Designing an antibody against a stress-response A/B barrel protein

The target is a stress-response A/B barrel domain-containing protein from Actinomycetes, possibly just one domain of the full protein. Its site is a mostly helical surface with a few loop residues.

Target sequence: MTVHMGMLTLVETSTLADRESIRDGLEALVGVVPGLEKADVHFDLGLKDGNAALVFAMTFDSEESWRGYGAHPAHVAVIQERIAPVLASKSFVQIDGPLA

The binder is an antibody Fv, with paired heavy-chain and light-chain variable domains, each numbered sequentially.

Starting design: VH: DVQLQESGPSLVKPSQTLSLTCSVTGDSVSKGLWSWIRKFPGNRLEYMGYVFEEDIANYNPSLKSRISITRDTSKNQYYLDLNSVTTEDTATYYCANNIGKYWGQGTLVTVSA VL: DIVLTQSPATLSVTPGNSVSLSCRASQSVGDFLHWYQQKSHESPRLLIKYASRRVSGIPSRFRGRGRGTRFRLSINSVETEDFGMYFCQQIGGPSITFGGGTKLEIK

In silico complex, binder last:
């Protein structure tokens, strides 16, 4: 299994509704993108200034499935419509899964 | 507002490469999703493909060996190249942005000897 | 490719009546389905995205519903400007496809 994890920092004008839209979009990819088994999205608690706004973990059945995800139209639409308008910065890793 | 305008030849001979330009105003082609769609005689639409950020591209499998979509950020344009055309490639070609929210006016291309 | 089958191919209606257009996908596309209108000699116009989300500026008489493989576009009290072609489009598969279209024409 391959887990694609990311932390997204959003622009200061972003709202809770923007974070919810991103979560809903990423969760909707499960059952649509081949080999995407799970989408875990959590919002930052706000305990320190400078934290990212949210973290996600997308669990794939294989590295090959993750490679197909990058150009998949549904994923690209989530990026284009929900993430890109409010994104300030991002950081990603791919690790062996599953996460416990 | 975003505006798109197709330009290029209206007549292409079989076996040649069809090359079209989409000129964009109101947004940068360096970001976002930029696509080509065509409409055949008889009102059938075909999604040809798109180019997205970080050189991601997605092409219709039926065109995969013949199609290329590229962009030039300095001119704020993106392009369609379709190799080895036949009369079956006769269609109205549209450029479009943002999953089809913004469309060009369309340009009719006829493939004929 | 995911095949979208639209029915009926042609729908004749008197203005003021309501209609419902069908789109069926060969595989589940979740809610990743959009509806377009195209009038003669015009570019397609996006009406509904993600099965049910009306695009800004689209009249409330247009309503979309469905999920998975079965989708419908309803037009309540059809107006004369509504006549033309209607296409569904899916973005839930590895490549984007359109349905064959439904022609809405005056009876």
């Amino acid at each position: 299994m391959t887990v694609h994890m990311g932390m997204l920092t959003l622009v200061e004008t972003s709202t809770l509704a923007d974070r919810e839209s991103i979560r809903d979009g990423l969760e909707a990819l499960v059952g649509v993108v081949p080999g995407l088994e799970k989408a875990d999205v959590h919002f930052d608690l706000g305990l320190k200034d400078g934290n990212a706004a949210l973290v996600f973990a997308m669990t794939f059945d294989s590295e090959e499935s993750w490679r197909g995800y990058g150009a998949h139209p549904a994923h690209v639409a989530v990026i284009q419509e929900r993430i890109a308008p409010v994104l300030a910065s991002k950081s990603f890793v791919q690790i062996d899964g599953p996460l416990a | 507002d975003v505006q798109l305008q197709e330009s290029g030849p209206s007549l292409v001979k079989p076996s040649q490469t069809l090359s079209l330009t989409c000129s964009v105003t109101g947004d940068s082609v360096s970001k976002g999703l930029w696509s080509w769609i065509r409409k055949f005689p008889g009102n059938r639409l075909e999604y040809m493909g798109y180019v997205f950020e970080e050189d991601i591209a997605n092409y219709n499998p039926s065109l995969k060996s013949r199609i290329s979509i590229t962009r030039d950020t300095s001119k704020n344009q993106y392009y369609l190249d379709l190799n080895s055309v036949t009369t079956e490639d006769t269609a109205t070609y549209y450029c479009a942005n943002n999953i089809g929210k913004y469309w060009g006016q369309g340009t009719l291309v006829t493939v004929s000897a | 490719d995911i095949v979208l089958t639209q029915s009926p191919a042609t729908l004749s209606v008197t203005p003021g009546n309501s209609v419902s257009l069908s789109c069926r996908a060969s595989q589940s596309v979740g809610d990743f389905l959009h509806w377009y209108q195209q009038k003669s000699h015009e570019s397609p116009r996006l009406l509904i995205k993600y099965a049910s989300r009306r695009v800004s500026g689209i009249p409330s008489r247009f309503r979309g519903r469905g999920r998975g493989t079965r989708f419908r576009l309803s037009i309540n009290s059809v107006e004369t400007e509504d006549f033309g072609m209607y296409f569904c489009q899916q973005i839930g598969g590895p490549s984007i496809t359109f349905g064959g279209g439904t022609k809405l024409e005056i009876k």

The complexes described here are computer models, and every binding outcome is a prediction drawn from them rather than a measurement. Each variant makes a single change to the running best, initially the starting design, and is compared with it.

What happens when light-chain tyrosine 50, in CDR-L2, changes to phenylalanine? Predicted affinity rises, and this variant becomes the running best. The tyrosine lies against the target's Glu81 and hydrogen-bonds to it. Phenylalanine gives up that bond but spreads its contact across Ala77, Glu81 and Arg82, while light-chain Phe32 reaches the target's Val78. Hydrogen bonds to the target's Ala71 and His72 disappear and one to Ser21 appears. The broader nonpolar fit seems to outweigh the losses.

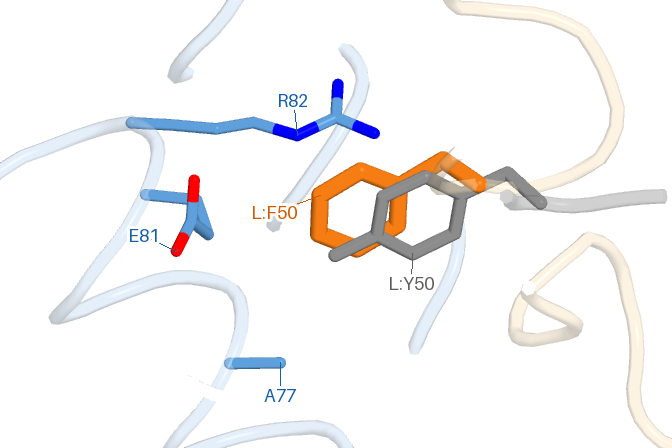
Light-chain tyrosine 50 to phenylalanine, with the old side chain in gray, the new one in orange and the target's Ala77, Glu81 and Arg82 in blue. Each close-up shows one of several predicted models, with close polar atoms joined by dashes; some don't hold up in repeat predictions, and the text doesn't count them.

Does changing heavy-chain glycine 32 to serine, in CDR-H1, make a difference? Predicted affinity holds about level, so Gly32 stays. Glycine only grazes the target's Gln80, whereas serine hydrogen-bonds to it. Polar groups must give up bonds to water to pair with each other, which may explain why the new bond brings no clear gain.

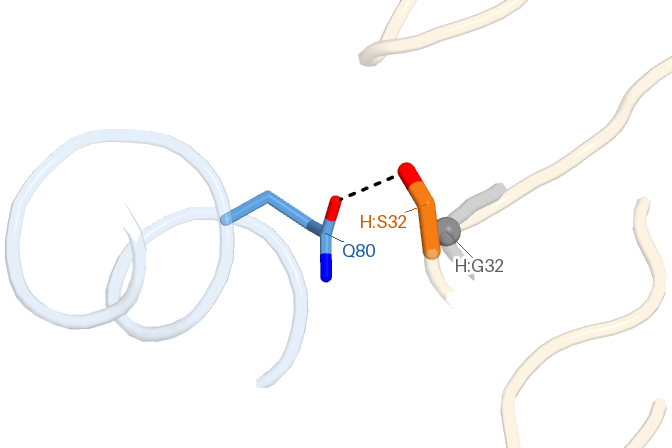
Heavy-chain glycine 32 to serine, beside the target's Gln80.

In the framework, what comes of changing light-chain lysine 49 to histidine? The variant is expected to bind about as well and is not adopted. Lysine forms a salt bridge with the target's Glu81; histidine hydrogen-bonds to the same residue and rests against it. Either polar partner appears to serve, so a full positive charge may be unnecessary.

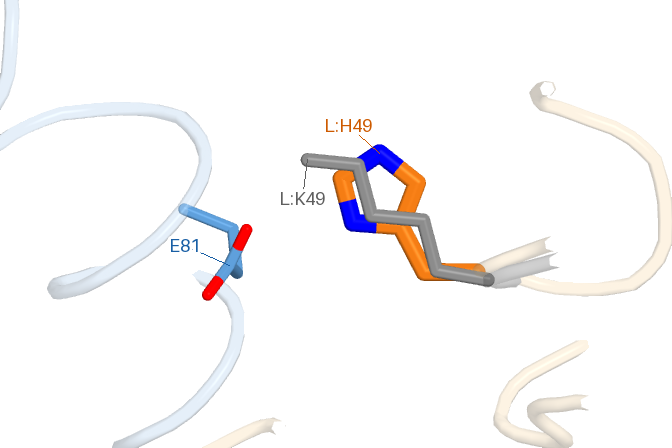
Light-chain lysine 49 to histidine, with the target's Glu81.

How does the model respond to light-chain proline 94 to valine, in CDR-L3? Binding is about as likely as before, and the proline is kept. Both side chains merely brush the target's His72 and Pro73, so the position seems peripheral. Light-chain Gly92 regains a backbone hydrogen bond to His72, without evident benefit.

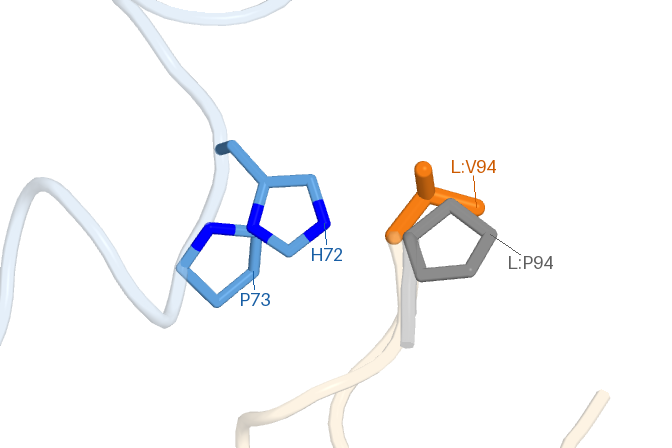
Light-chain proline 94 to valine, near the target's His72 and Pro73.

What if heavy-chain tyrosine 50, in CDR-H2, changes to valine? This is expected to reduce affinity sharply, and the variant is set aside. Tyrosine extends far enough to hydrogen-bond to the backbone of the target's Ala71, while valine makes no lasting contact with the target. Heavy-chain Leu33 and Phe52 pick up contacts, but these apparently cannot replace the long aromatic side chain.

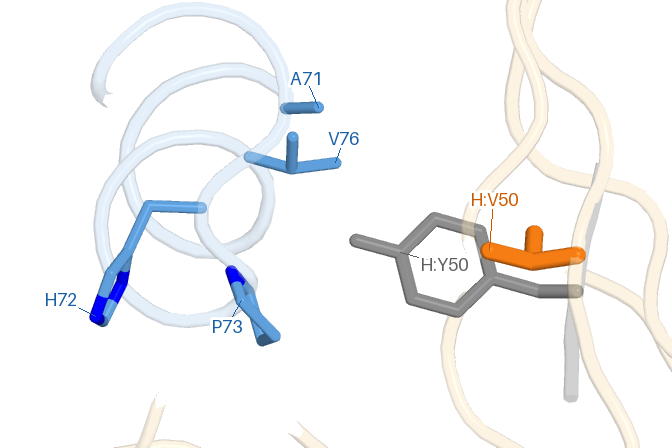
Heavy-chain tyrosine 50 to valine, with the target's Ala71, His72, Pro73 and Val76.

Turning to CDR-L1, what is the effect of light-chain phenylalanine 32 to valine? By the model, the variant is far less likely to bind. The phenylalanine ring sits in a hydrophobic patch formed by the target's Ala28, Leu29, Val32, Ala74 and Val78. Valine reaches only Ala74, probably leaving much of that patch unfilled.

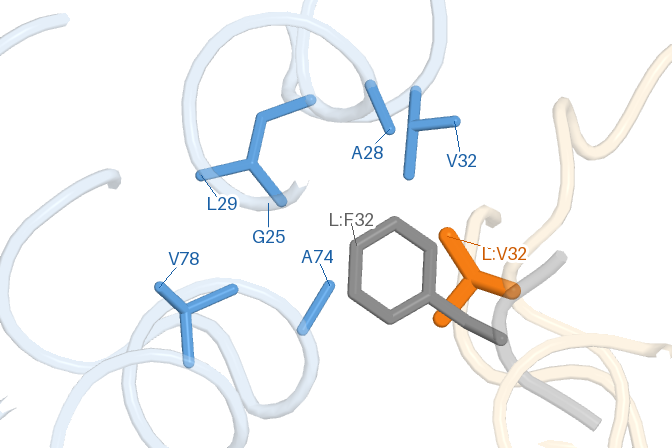
Light-chain phenylalanine 32 to valine, among the target's Ala28, Leu29, Val32, Ala74 and Val78.

And light-chain phenylalanine 32 to tryptophan? Predicted affinity again falls steeply, although tryptophan touches the same target residues as phenylalanine. Elsewhere, hydrogen bonds to the target's Ala71 and His72 return, while light-chain Phe50 loses the target's Arg82 and light-chain Arg53 loses Ser21. The larger ring may shift how the antibody sits, but the contacts alone do not explain so large a drop.

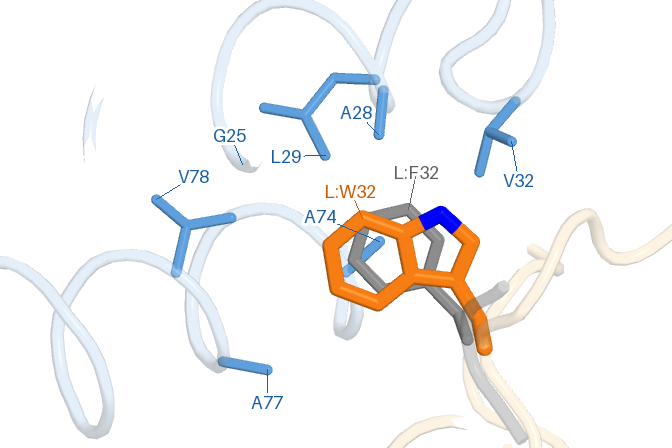
Light-chain phenylalanine 32 to tryptophan, with the target's Ala28, Leu29, Val32, Ala74 and Val78.

Where does light-chain phenylalanine 32 to leucine leave the design? It is expected to be a much weaker binder, so Phe32 remains. Like valine, leucine retains only the target's Ala74, and as with tryptophan, the contacts to Arg82 and Ser21 are lost. Together these variants suggest that being hydrophobic is not enough: the patch favors the size and flat shape of phenylalanine.

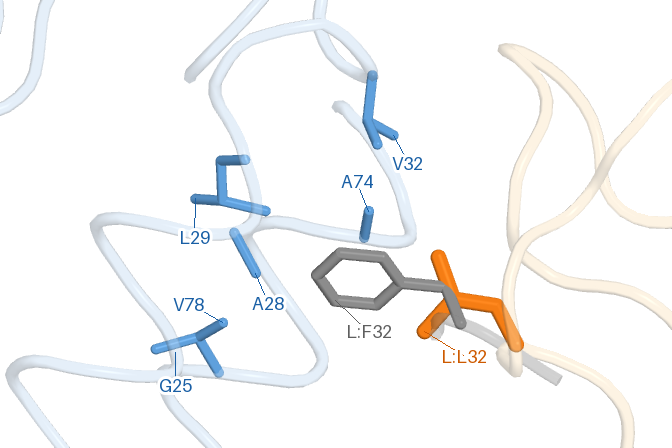
Light-chain phenylalanine 32 to leucine, facing the target's Ala28, Leu29, Val32, Ala74 and Val78.

In CDR-H3, what follows from changing heavy-chain isoleucine 99 to phenylalanine? The change is expected to enhance affinity, and it joins light-chain Phe50 in the running best. Isoleucine leans on the target's charged Glu81, whereas phenylalanine settles against Val76 and Ala77. Light-chain Ile91 also gains contact with Ala77. The likely advantage is that a hydrophobic side chain now meets hydrophobic partners.

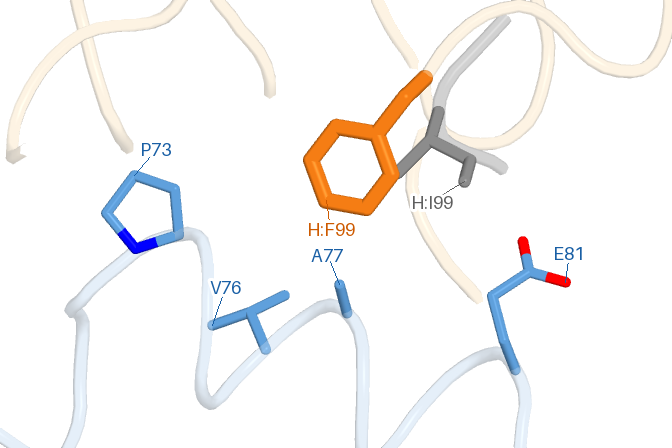
Heavy-chain isoleucine 99 to phenylalanine, with the target's Pro73, Val76, Ala77 and Glu81.

How about heavy-chain leucine 33 to phenylalanine, in CDR-H1? Predicted affinity falls, and the variant is dropped. Leucine only skims the target's Val76 and Gln80, and the ring presses against both. However, heavy-chain Asn98 loses its hydrogen bonds to the target's Gln80 and Glu81. The added bulk may be disturbing a neighbor's polar interactions.

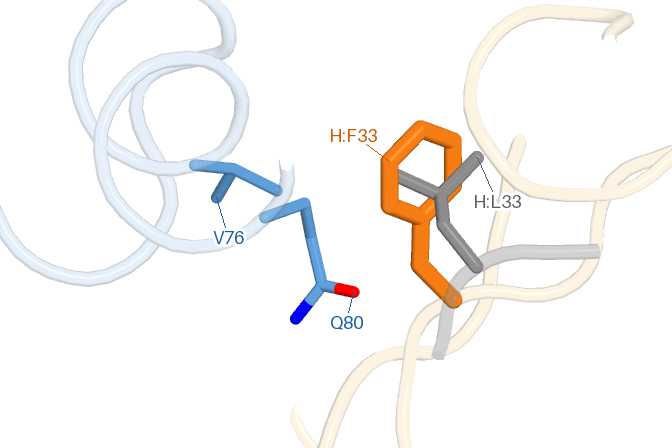
Heavy-chain leucine 33 to phenylalanine, beside the target's Val76 and Gln80.

At the same position, what does heavy-chain leucine 33 to glutamine do? It is expected to leave affinity about the same, so Leu33 stays. Glutamine makes closer contact with the target's Gln80 and adds a hydrogen bond to it through the backbone, with no losses elsewhere. The position seems to accept a flexible side chain, polar or not, more readily than a rigid ring.

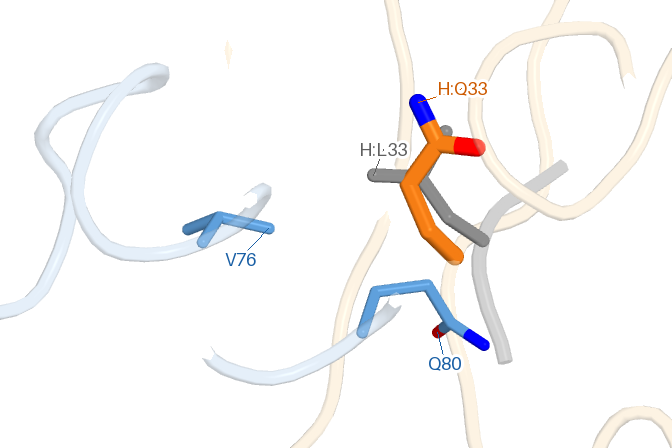
Heavy-chain leucine 33 to glutamine, with the target's Val76 and Gln80.

Back in CDR-L3, what results from light-chain glycine 93 to tryptophan? The model makes this variant less likely to bind, and it is not kept. Tryptophan, like glycine, has only glancing contact with the target's His72 and Pro73. Heavy-chain Lys101 even gains a salt bridge to the target's Glu81, so the contacts do not account for the decline. Glycine can adopt backbone angles that other residues resist, and this loop may need them.

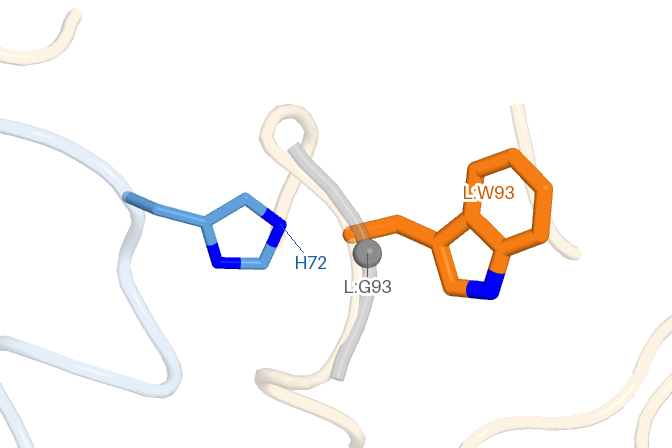
Light-chain glycine 93 to tryptophan, near the target's His72.

What does the model make of light-chain phenylalanine 50 to isoleucine? A weaker binder is expected, so the running best stands. The ring covers the target's Ala77, Glu81 and Arg82, but isoleucine keeps just a faint touch on Arg82. A short, branched side chain apparently cannot span this surface as a flat ring does.

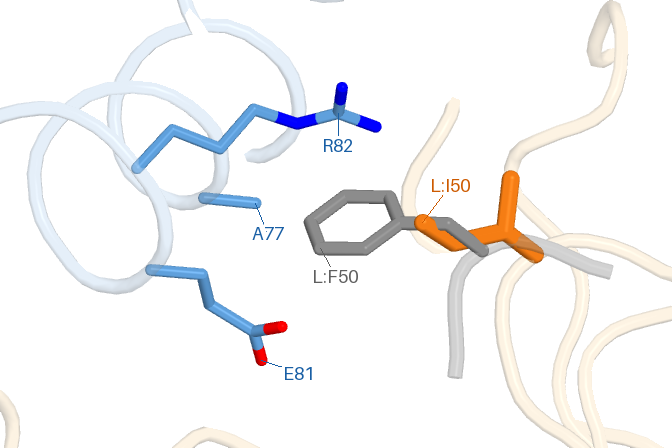
Light-chain phenylalanine 50 to isoleucine, with the target's Ala77, Glu81 and Arg82.

Suppose the change is light-chain phenylalanine 50 to lysine: what then? Predicted affinity drops a long way, and Phe50 is retained. Lysine loses the ring's contacts and, despite the nearby acidic Glu81, puts its positive charge close to the target's Arg82. Light-chain Phe32 also loses the target's Ala28 and Val78, and heavy-chain Asn98 its hydrogen bond to Glu81. Repulsion probably compounds the loss of the ring.

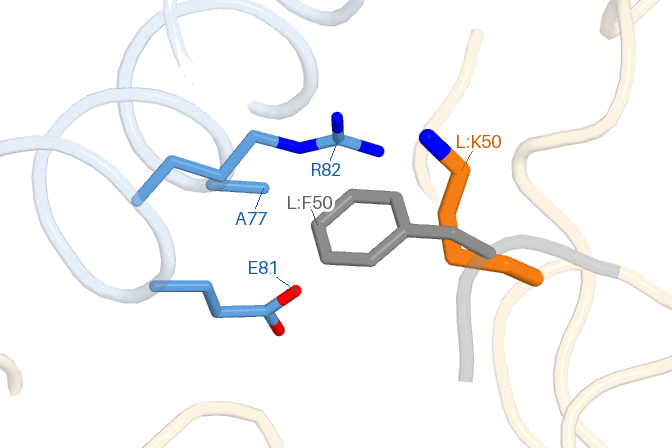
Light-chain phenylalanine 50 to lysine, alongside the target's Ala77, Glu81 and Arg82.

How does light-chain glycine 93 to glutamine fare? It is expected to reduce affinity greatly, and the glycine stays. Glutamine just grazes the target's Val32, His72 and Pro73, and the rest of the interface looks unchanged, leaving the contacts with no explanation to offer. Since the bulkier tryptophan is predicted to cost less, size alone is unlikely to be the cause.

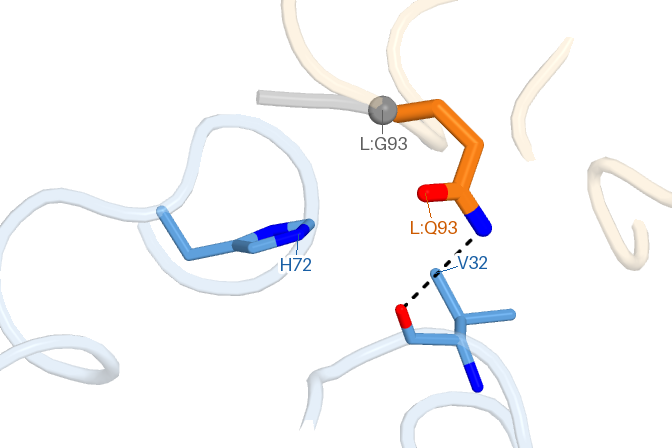
Light-chain glycine 93 to glutamine, near the target's Val32 and His72.

In CDR-L1, what happens with light-chain glycine 30 to threonine? This variant is expected to be a stronger binder and becomes the running best. Glycine scarcely reaches the target's Val32. Threonine hydrogen-bonds to the backbone of the target's Ala28 and nestles against Ala28 and Val32, although light-chain Ile91 loses Ala77. With both a hydroxyl and a methyl group, threonine seems well suited to the rim of the hydrophobic patch.

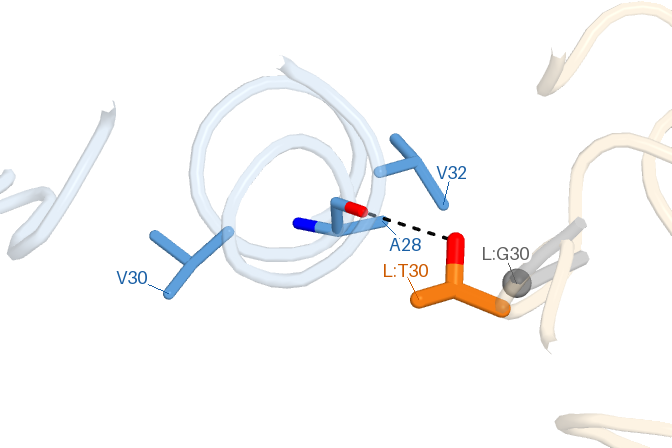
Light-chain glycine 30 to threonine, with the target's Ala28, Val30 and Val32.

With light-chain Thr30 in place, what does light-chain glycine 93 to glutamine do now? The variant is again far less likely to bind, by the model, and is discarded. This time glutamine hydrogen-bonds to the backbone of the target's Val32, where glycine only brushes His72 and Pro73, and other contacts are gained too. These gains cannot explain the outcome, which fits the idea that the loop's shape depends on glycine.

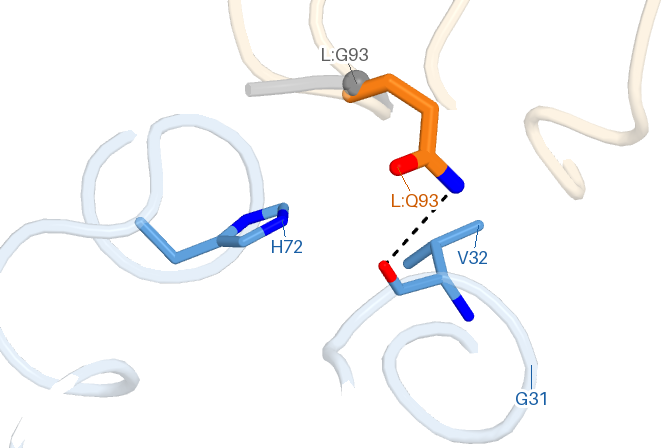
Light-chain glycine 93 to glutamine, with the target's Gly31, Val32 and His72.

What is the result of heavy-chain tyrosine 50 to arginine? Predicted affinity falls, so Tyr50 is kept. In the running best, the tyrosine now rests against the target's Val76. Arginine instead hydrogen-bonds to the backbone of Ala71 and touches Pro73, while heavy-chain Ile56 loses Ala71 and heavy-chain Phe52 and Asn98 lose close contact with Gln80. Considering valine too, reach seems to count here, but a long polar side chain does not replace the ring.

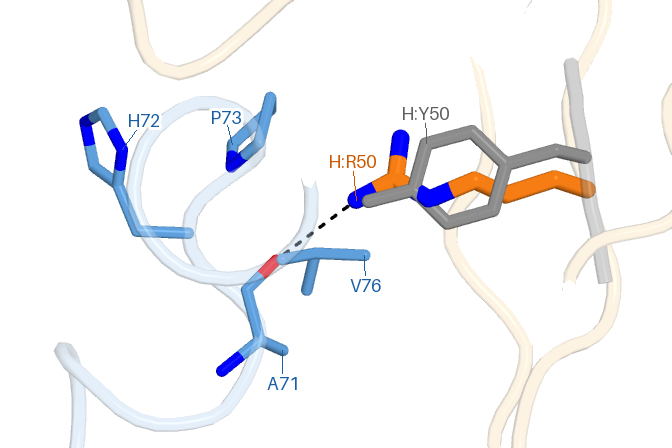
Heavy-chain tyrosine 50 to arginine, with the target's Ala71, His72, Pro73 and Val76.

The best design overall carries three changes: light-chain tyrosine 50 to phenylalanine, heavy-chain isoleucine 99 to phenylalanine and light-chain glycine 30 to threonine. It is expected to be a much stronger binder than the starting design, and its interface is modeled with confidence.

Final design: VH: DVQLQESGPSLVKPSQTLSLTCSVTGDSVSKGLWSWIRKFPGNRLEYMGYVFEEDIANYNPSLKSRISITRDTSKNQYYLDLNSVTTEDTATYYCANNFGKYWGQGTLVTVSA VL: DIVLTQSPATLSVTPGNSVSLSCRASQSVTDFLHWYQQKSHESPRLLIKFASRRVSGIPSRFRGRGRGTRFRLSINSVETEDFGMYFCQQIGGPSITFGGGTKLEIK

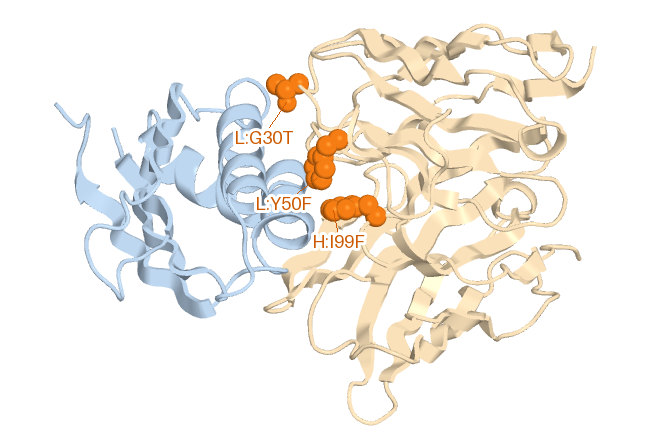
The whole final complex, with the target in pale blue, the binder in pale orange and the side chains that differ from the start as orange spheres.

What does this target want from a binder? The predictions favor well-fitted aromatic rings: light-chain Phe32 in the patch formed by the target's Ala28, Leu29, Val32, Ala74 and Val78, light-chain Phe50 across Ala77, Glu81 and Arg82, heavy-chain Phe99 against Ala77, and heavy-chain Tyr50 near Val76. They also favor threonine at light-chain 30, beside the target's Ala28, and glycine at light-chain 93.

Polar partners complete the modeled interface, with heavy-chain Asn98 at the target's Gln80, light-chain Asp31 at Arg82, and light-chain Lys49 at Glu81, where histidine serves about equally well. The predictions argue against shrinking or enlarging light-chain Phe32, giving up the ring at position 50 of either chain, placing lysine at light-chain 50 beside the target's Arg82, or crowding heavy-chain 33 with a ring. Throughout, they reward a good fit to this surface more reliably than an extra hydrogen bond.